An arginine on an exposed helix supplied the only positive charge at this site on the small subunit of a gammaproteobacterial acetolactate synthase. The binder was a 119-residue nanobody, numbered here sequentially rather than by an antibody scheme. All structures and outcomes below were computed, and none was tested in the lab.

Target: MRRILSVLLENESGALSRVIGLFSQRGYNIESLTVAPTDDPTLSRMTIQTVGDEKVLEQIEKQLHKLVDVLRVSELGQGAHVRGKSCW

Starting nanobody: QVQLVESGGGLVQAGGSLRLSCAASGSIGSILLMGWYRQAPGKQRELVATIDSEGRTNYADSVKGRFTISRDNAKNTVYLQMNSLKPEDTAVYYCRHWILRGGIVNMYWGQGTQVTVSS

A model of the two together, with the target as the first chain:
């Protein structure tokens, strides 16, 4: 199942590398990964599209929160879409 | 936009050593992670080692203590020093880079280099 995570992290030189290293080490799927600035110049927002069931996503969120640079992990809203799963 | 070229593979006797290199060229942004993977005939591709932008390394259990990953940032090159080689290390070795450019993280593979360890 395709999932989209929004990760708020400190704009620190190794932070992005640590997230990607986590996904590589654990074998988590990355379908796409983008990084955008926030209005706070010390913070960046990483958007990760991944594939997994609810259990895999819970593991990913747990592991991301263990990283010191990660401040918040949210799953992006799941409005009514053409797909089967929705969180309305 | 980015090309990865592996070199250094070959045939070696058990107990020997090889050093693999992977040079990145092209429109290189920020390299976030570099790594080596391997695939033996009939098996799934597996992670061997990674090194991040701070020099932090990770190794598969099967290679810890025998293999060392390193990088040369001036050359955009990652190395894998393989010591105490065993026949079970025989595989095609691939390098992989994760590169940030324009807000997008792109993932690149090399074409692979064969490593053969004879007993």
């Amino acid at each position: 199942m395709r999932r989209i995570l929004s990760v708020l992290l400190e704009n620190e030189s190794g932070a992005l590398s640590r997230v990607i290293g986590l996904f590589s080490q654990r074998g988590y799927n990355i379908e796409s990964l983008t990084v955008a600035p926030t209005d706070d110049p010390t913070l960046s927002r990483m958007t990760i599209q991944t594939v997994g069931d609810e259990k895999v996503l819970e593991q990913i969120e747990k592991q991301l929160h263990k990283l010191v640079d990660v401040l918040r992990v949210s799953e992006l809203g799941q409005g009514a879409h053409v797909r089967g799963k929705s969180c309305w | 936009q980015v090309q990865l070229v592996e070199s250094g593979g070959g045939l070696v006797q058990a107990g020997g050593s090889l050093r693999l290199s992977c040079a990145a060229s092209g429109s290189i942004g920020s390299i976030l992670l570099m790594g080596w993977y391997r695939q033996a005939p009939g098996k799934q591709r597996e992670l061997v080692a990674t090194i991040d932008s701070e020099g932090r390394t990770n190794y598969a259990d099967s290679v810890k203590g025998r293999f060392t990953i390193s990088r040369d940032n001036a050359k955009n090159t990652v190395y894998l020093q393989m010591n105490s080689l065993k026949p079970e290390d025989t595989a095609v070795y691939y390098c992989r880079h994760w590169i940030l450019r324009g807000g997008i993280v792109n993932m690149y593979w090399g074409q692979g280099t064969q490593v053969t360890v004879s007993s």

That arginine, target Arg18, faced the binder's CDR2. CDR1 lay against the same helix around Ile20, while CDR3 paired its backbone with the strand carrying target Leu33 and Val35. Every swap was made in the binder, and each variant was compared with the reference, meaning the best design up to that point.

Glu54Arg gave a large predicted loss. Glu54, in CDR2, had rested on target Gly14 and formed a salt bridge with Arg18. With arginine there, the complex could not be modelled reliably, plausibly because attraction had become repulsion.

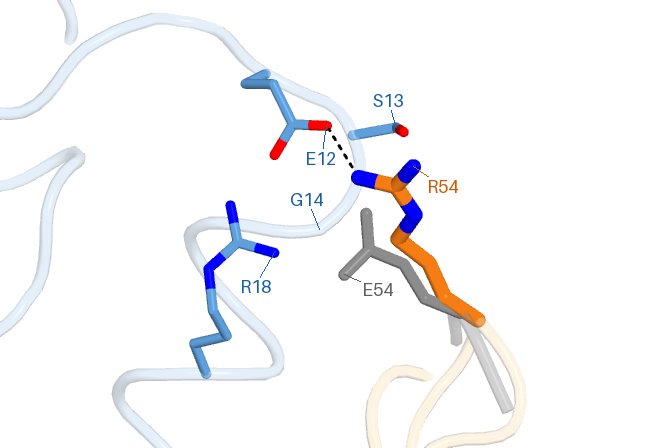
Glu54Arg near target Gly14 and Arg18, with the old side chain gray, the new one orange and target residues blue. In every panel, a dashed line is a polar contact in that particular model; the description keeps to bonds found in a majority of the models.

Glu54Leu was also a large predicted loss, again without a dependable binding position. Leucine cannot form a salt bridge but brings no repulsion either, so simply removing the acid appeared to be costly.

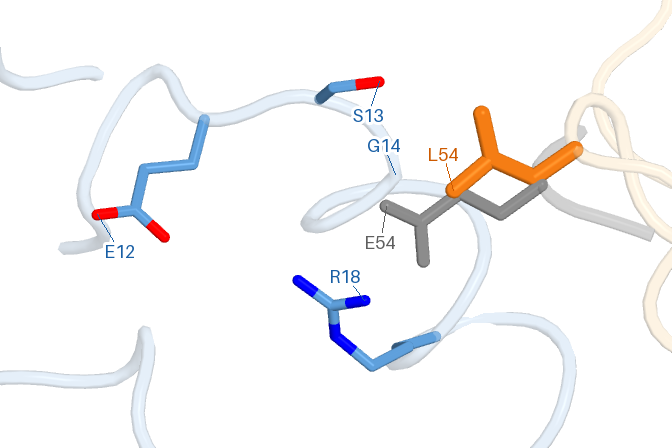
Glu54Leu beside target Glu12, Ser13, Gly14 and Arg18.

Arg56Gly left the prediction about level. This CDR2 arginine had leaned on target Arg18 despite their like charges, whereas glycine made no lasting contact. Binder Ser53 also lost its hydrogen bond to target Ser17, and binder Val105 its contact with Ile20, perhaps offsetting any relief from repulsion.

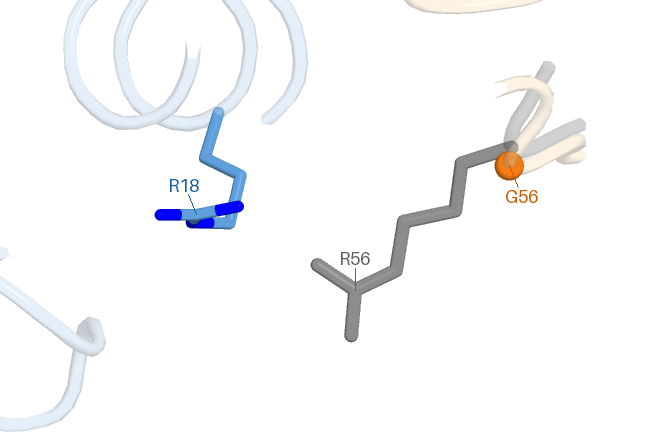
Arg56Gly opposite target Arg18.

A large predicted loss followed Leu100Tyr in CDR3. The leucine had only grazed target Leu16 and Val35, yet tyrosine left the binder without a convincing placement. The ring may have been too big, though such light contacts explained little.

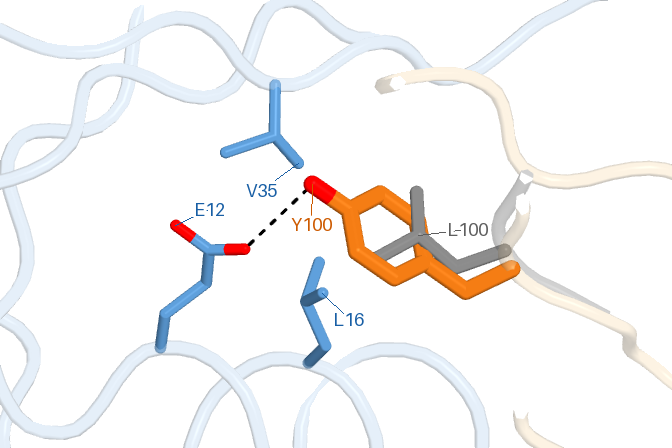
Leu100Tyr near target Glu12, Leu16 and Val35.

Glu54Asp made no real difference to the prediction, so the starting design remained the reference. The shorter acid gave up the contact with target Gly14 but kept the bridge to Arg18, suggesting that charge mattered more than reach.

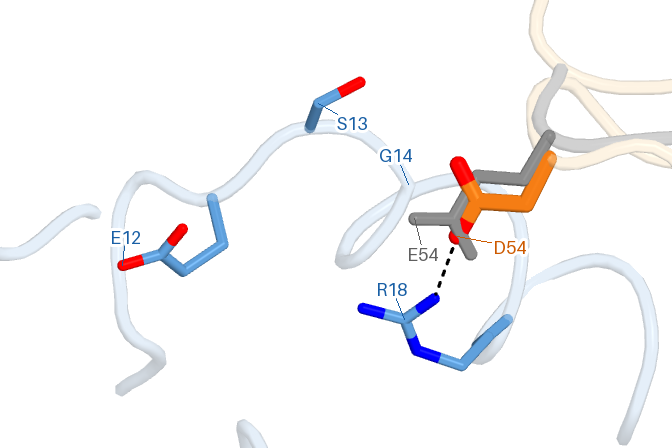
Glu54Asp with target Gly14 and Arg18.

Ser53Asn produced a predicted gain and became the reference. Both side chains hydrogen-bonded from CDR2 to target Ser17, while binder Leu32 lost its backbone bond to that serine. An amide can donate and accept hydrogen bonds at greater reach, which may have suited this polar spot, but the contacts showed no clear cause.

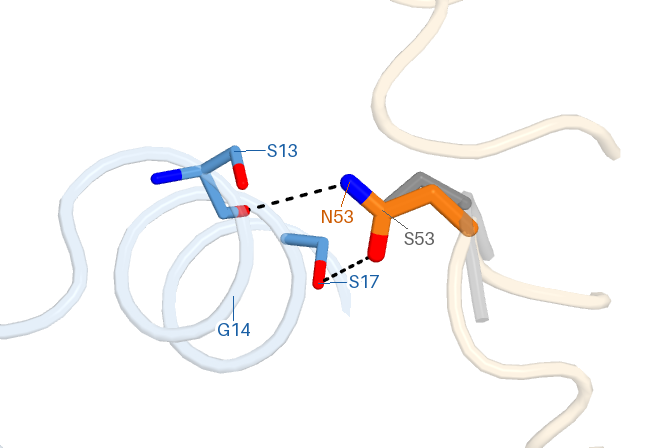
Ser53Asn beside target Ser13, Gly14 and Ser17.

Ile104Val + Val105Phe brought a large predicted loss. In CDR3, Ile104 had brushed target Leu33 and Thr34, and valine made no consistent contact. Phe105 still touched target Ile20 and Leu33 and added Ile30, but lacked Val105's backbone hydrogen bond to Leu33. Binder Leu32 also came off Ile20. The ring might have pried the backbones apart, although this pair alone could not assign blame.

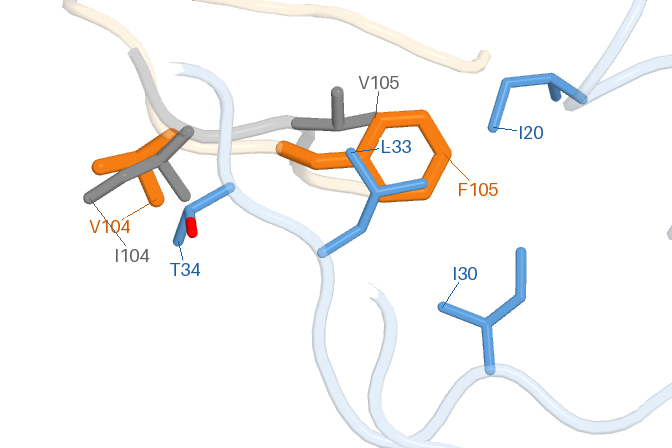
Ile104Val + Val105Phe against target Ile20, Ile30, Leu33 and Thr34.

With Gly103Phe + Val105Phe, the predicted loss was again large, and no trustworthy complex emerged. Binder Gly103 and Val105 had bonded backbone to backbone with target Val35 and Leu33, respectively. Such pairing requires a close approach, which either ring could have obstructed.

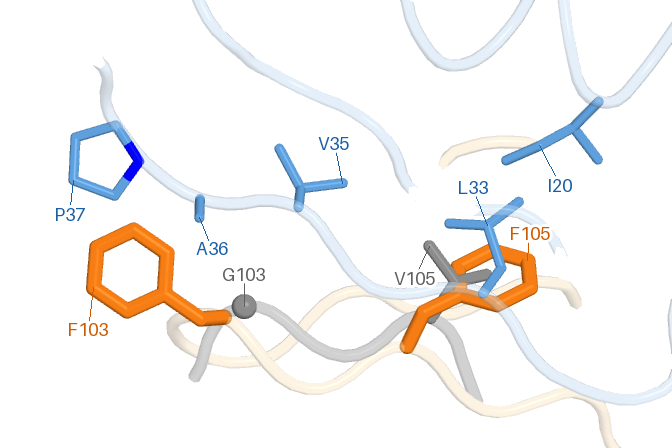
Gly103Phe + Val105Phe near target Ile20, Leu33, Val35, Ala36 and Pro37.

Leu33Arg, in CDR1, was a large predicted loss. The binder's leucine had covered target Ile20 and Gly21, whereas the arginine variant could not be placed with confidence. A long, charged side chain probably fitted poorly on this nonpolar patch so near Arg18.

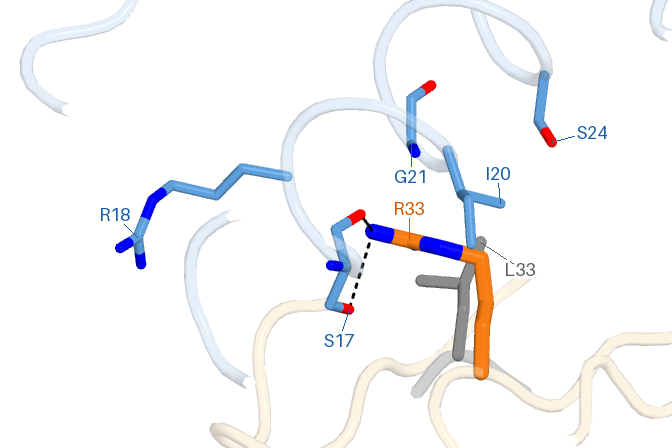
Binder Leu33Arg facing target Ser17, Arg18, Ile20, Gly21 and Ser24.

Leu33Glu + Ile104Thr came out as a predicted loss. Glu33 still touched target Ile20 and hydrogen-bonded to Ser24 but left Gly21, while Thr104 settled against Thr34. Binder Arg96 gained a bond to Ser24, and Glu54 a contact with Gly14. However, binder Leu32 and Val105 both left Ile20, and Asn58 lost a bond to target Gln25. The new polar contacts apparently did not repay the lost packing, though neither swap was tested alone.

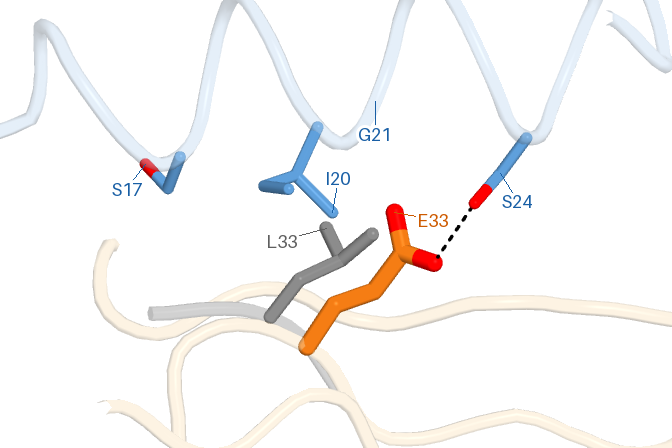
Binder Leu33Glu with target Ser17, Ile20, Gly21 and Ser24.

Glu54Tyr led to a predicted loss. The ring lay against target Gly14, but the salt bridge to Arg18 was gone. As with arginine and leucine, nothing seemed to make up for the missing negative charge.

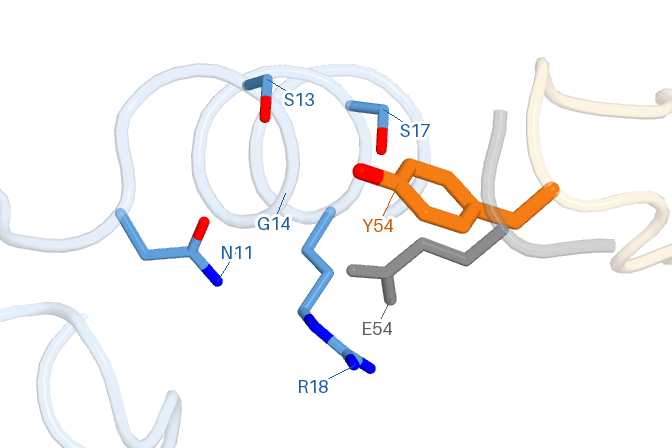
Glu54Tyr near target Asn11, Ser13, Gly14, Ser17 and Arg18.

Thr50Gln + Trp98Tyr delivered a predicted gain, and both swaps joined Asn53 in the reference. Thr50, in CDR2, had made no persistent contact, but the longer glutamine hydrogen-bonded to target Ser24 and the backbone of Gly21. In CDR3, Tyr98 sat on target Ile20 as tryptophan had, and binder Asp52 picked up contact with Ser17. The new hydrogen bonds offered an explanation, but the credit belonged to the pair.

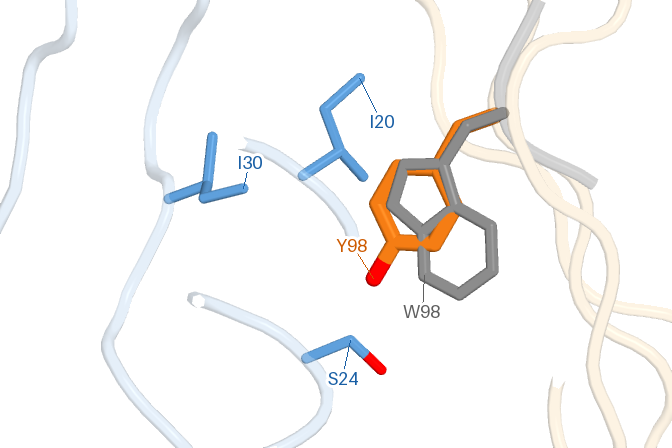
Trp98Tyr beside target Ile20, Ser24 and Ile30.

For Arg56Trp, the result was a predicted loss. By then Arg56 was hydrogen-bonding to target Ser17 as well as touching Arg18. Tryptophan held neither contact, although binder Leu32 regained its backbone bond to Ser17. Since glycine had been tolerated in the starting design, the cost may have come from bulk or from losing the newer hydrogen bond.

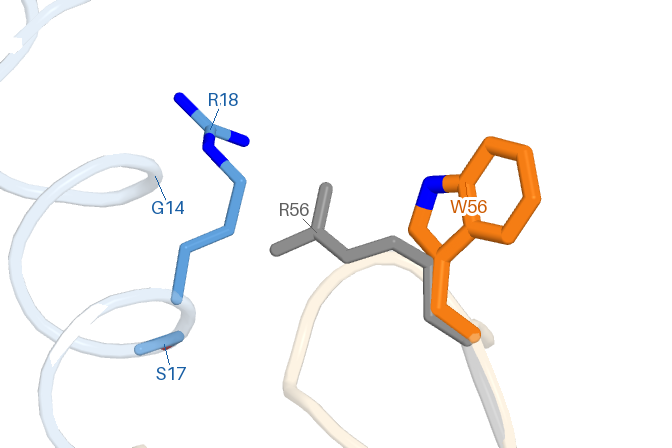
Arg56Trp near target Gly14, Ser17 and Arg18.

Asp52Leu yielded a predicted gain and was carried into the reference. The CDR2 aspartate had touched target Ser17 without bridging to Arg18, whereas leucine nestled against both. The backbones of binder Leu32 and Asn53 also gained hydrogen bonds to Ser17. Leucine probably suited the nonpolar stem of the arginine and helped the loops seat, so being near Arg18 did not by itself call for an acid.

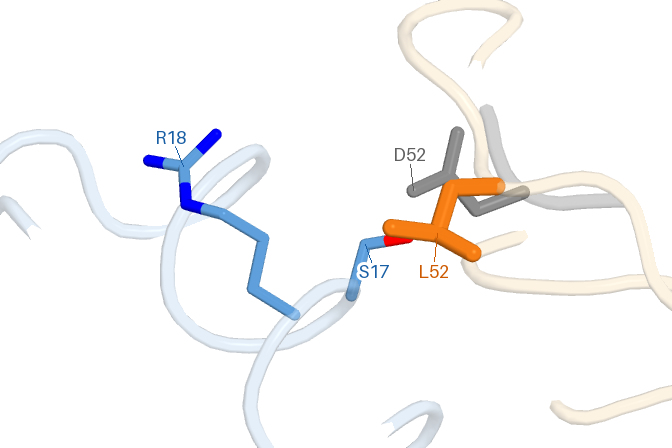
Asp52Leu against target Ser17 and Arg18.

Ile104Val on its own was neutral in the prediction and was not kept. Both side chains only skimmed target Leu33 and Thr34. Although the reference had since changed, this pointed to Val105Phe as the likelier cause of the earlier loss with Ile104Val + Val105Phe.

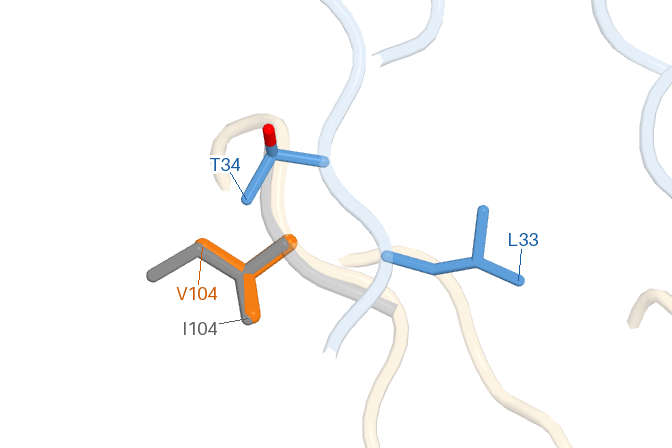
Ile104Val beside target Leu33 and Thr34.

Tyr98Leu caused a large predicted loss. Leucine still touched target Ile20, so the contacts did not account for the drop. Tryptophan and tyrosine both offer a broad, flat ring, which may have filled this space or supported CDR3 better.

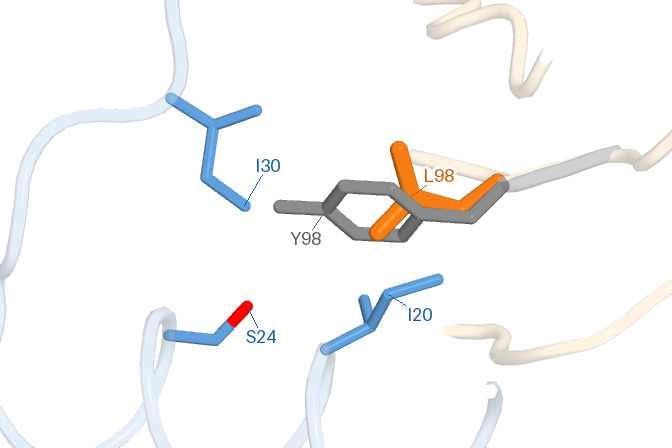
Tyr98Leu with target Ile20, Ser24 and Ile30.

The best design overall carried Thr50Gln + Asp52Leu + Ser53Asn + Trp98Tyr. It showed a large predicted gain over the start, with a confidently modelled interface.

Final nanobody: QVQLVESGGGLVQAGGSLRLSCAASGSIGSILLMGWYRQAPGKQRELVAQILNEGRTNYADSVKGRFTISRDNAKNTVYLQMNSLKPEDTAVYYCRHYILRGGIVNMYWGQGTQVTVSS

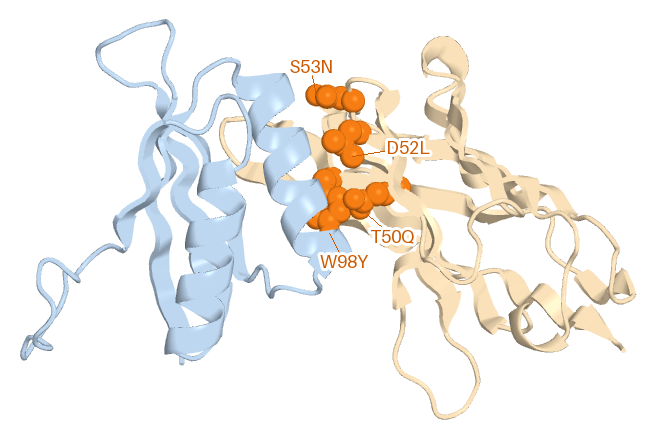
The final complex, with the target pale blue, the binder pale orange and side chains that differ from the start shown as orange spheres.

Taken together, the predictions favored an acid at binder position 54 to pair with target Arg18, and leucine at 52 to pack beside it. They favored asparagine at 53, which in the final model bonded to target Ser13 and Ser17. Around target Ile20, the preferred arrangement kept binder Leu32 and Leu33 and an aromatic ring at 98, with Gln50, introduced alongside Tyr98, reaching target Gly21 and Ser24. Along the target strand, small Gly103 and Val105 preserved the backbone pairing, while 104 accepted isoleucine or valine. The predictions argued against losing the negative charge at 54, putting a charge at binder 33, replacing the ring at 98 with leucine, and adding bulky rings at 56, 100 or the strand-pairing positions.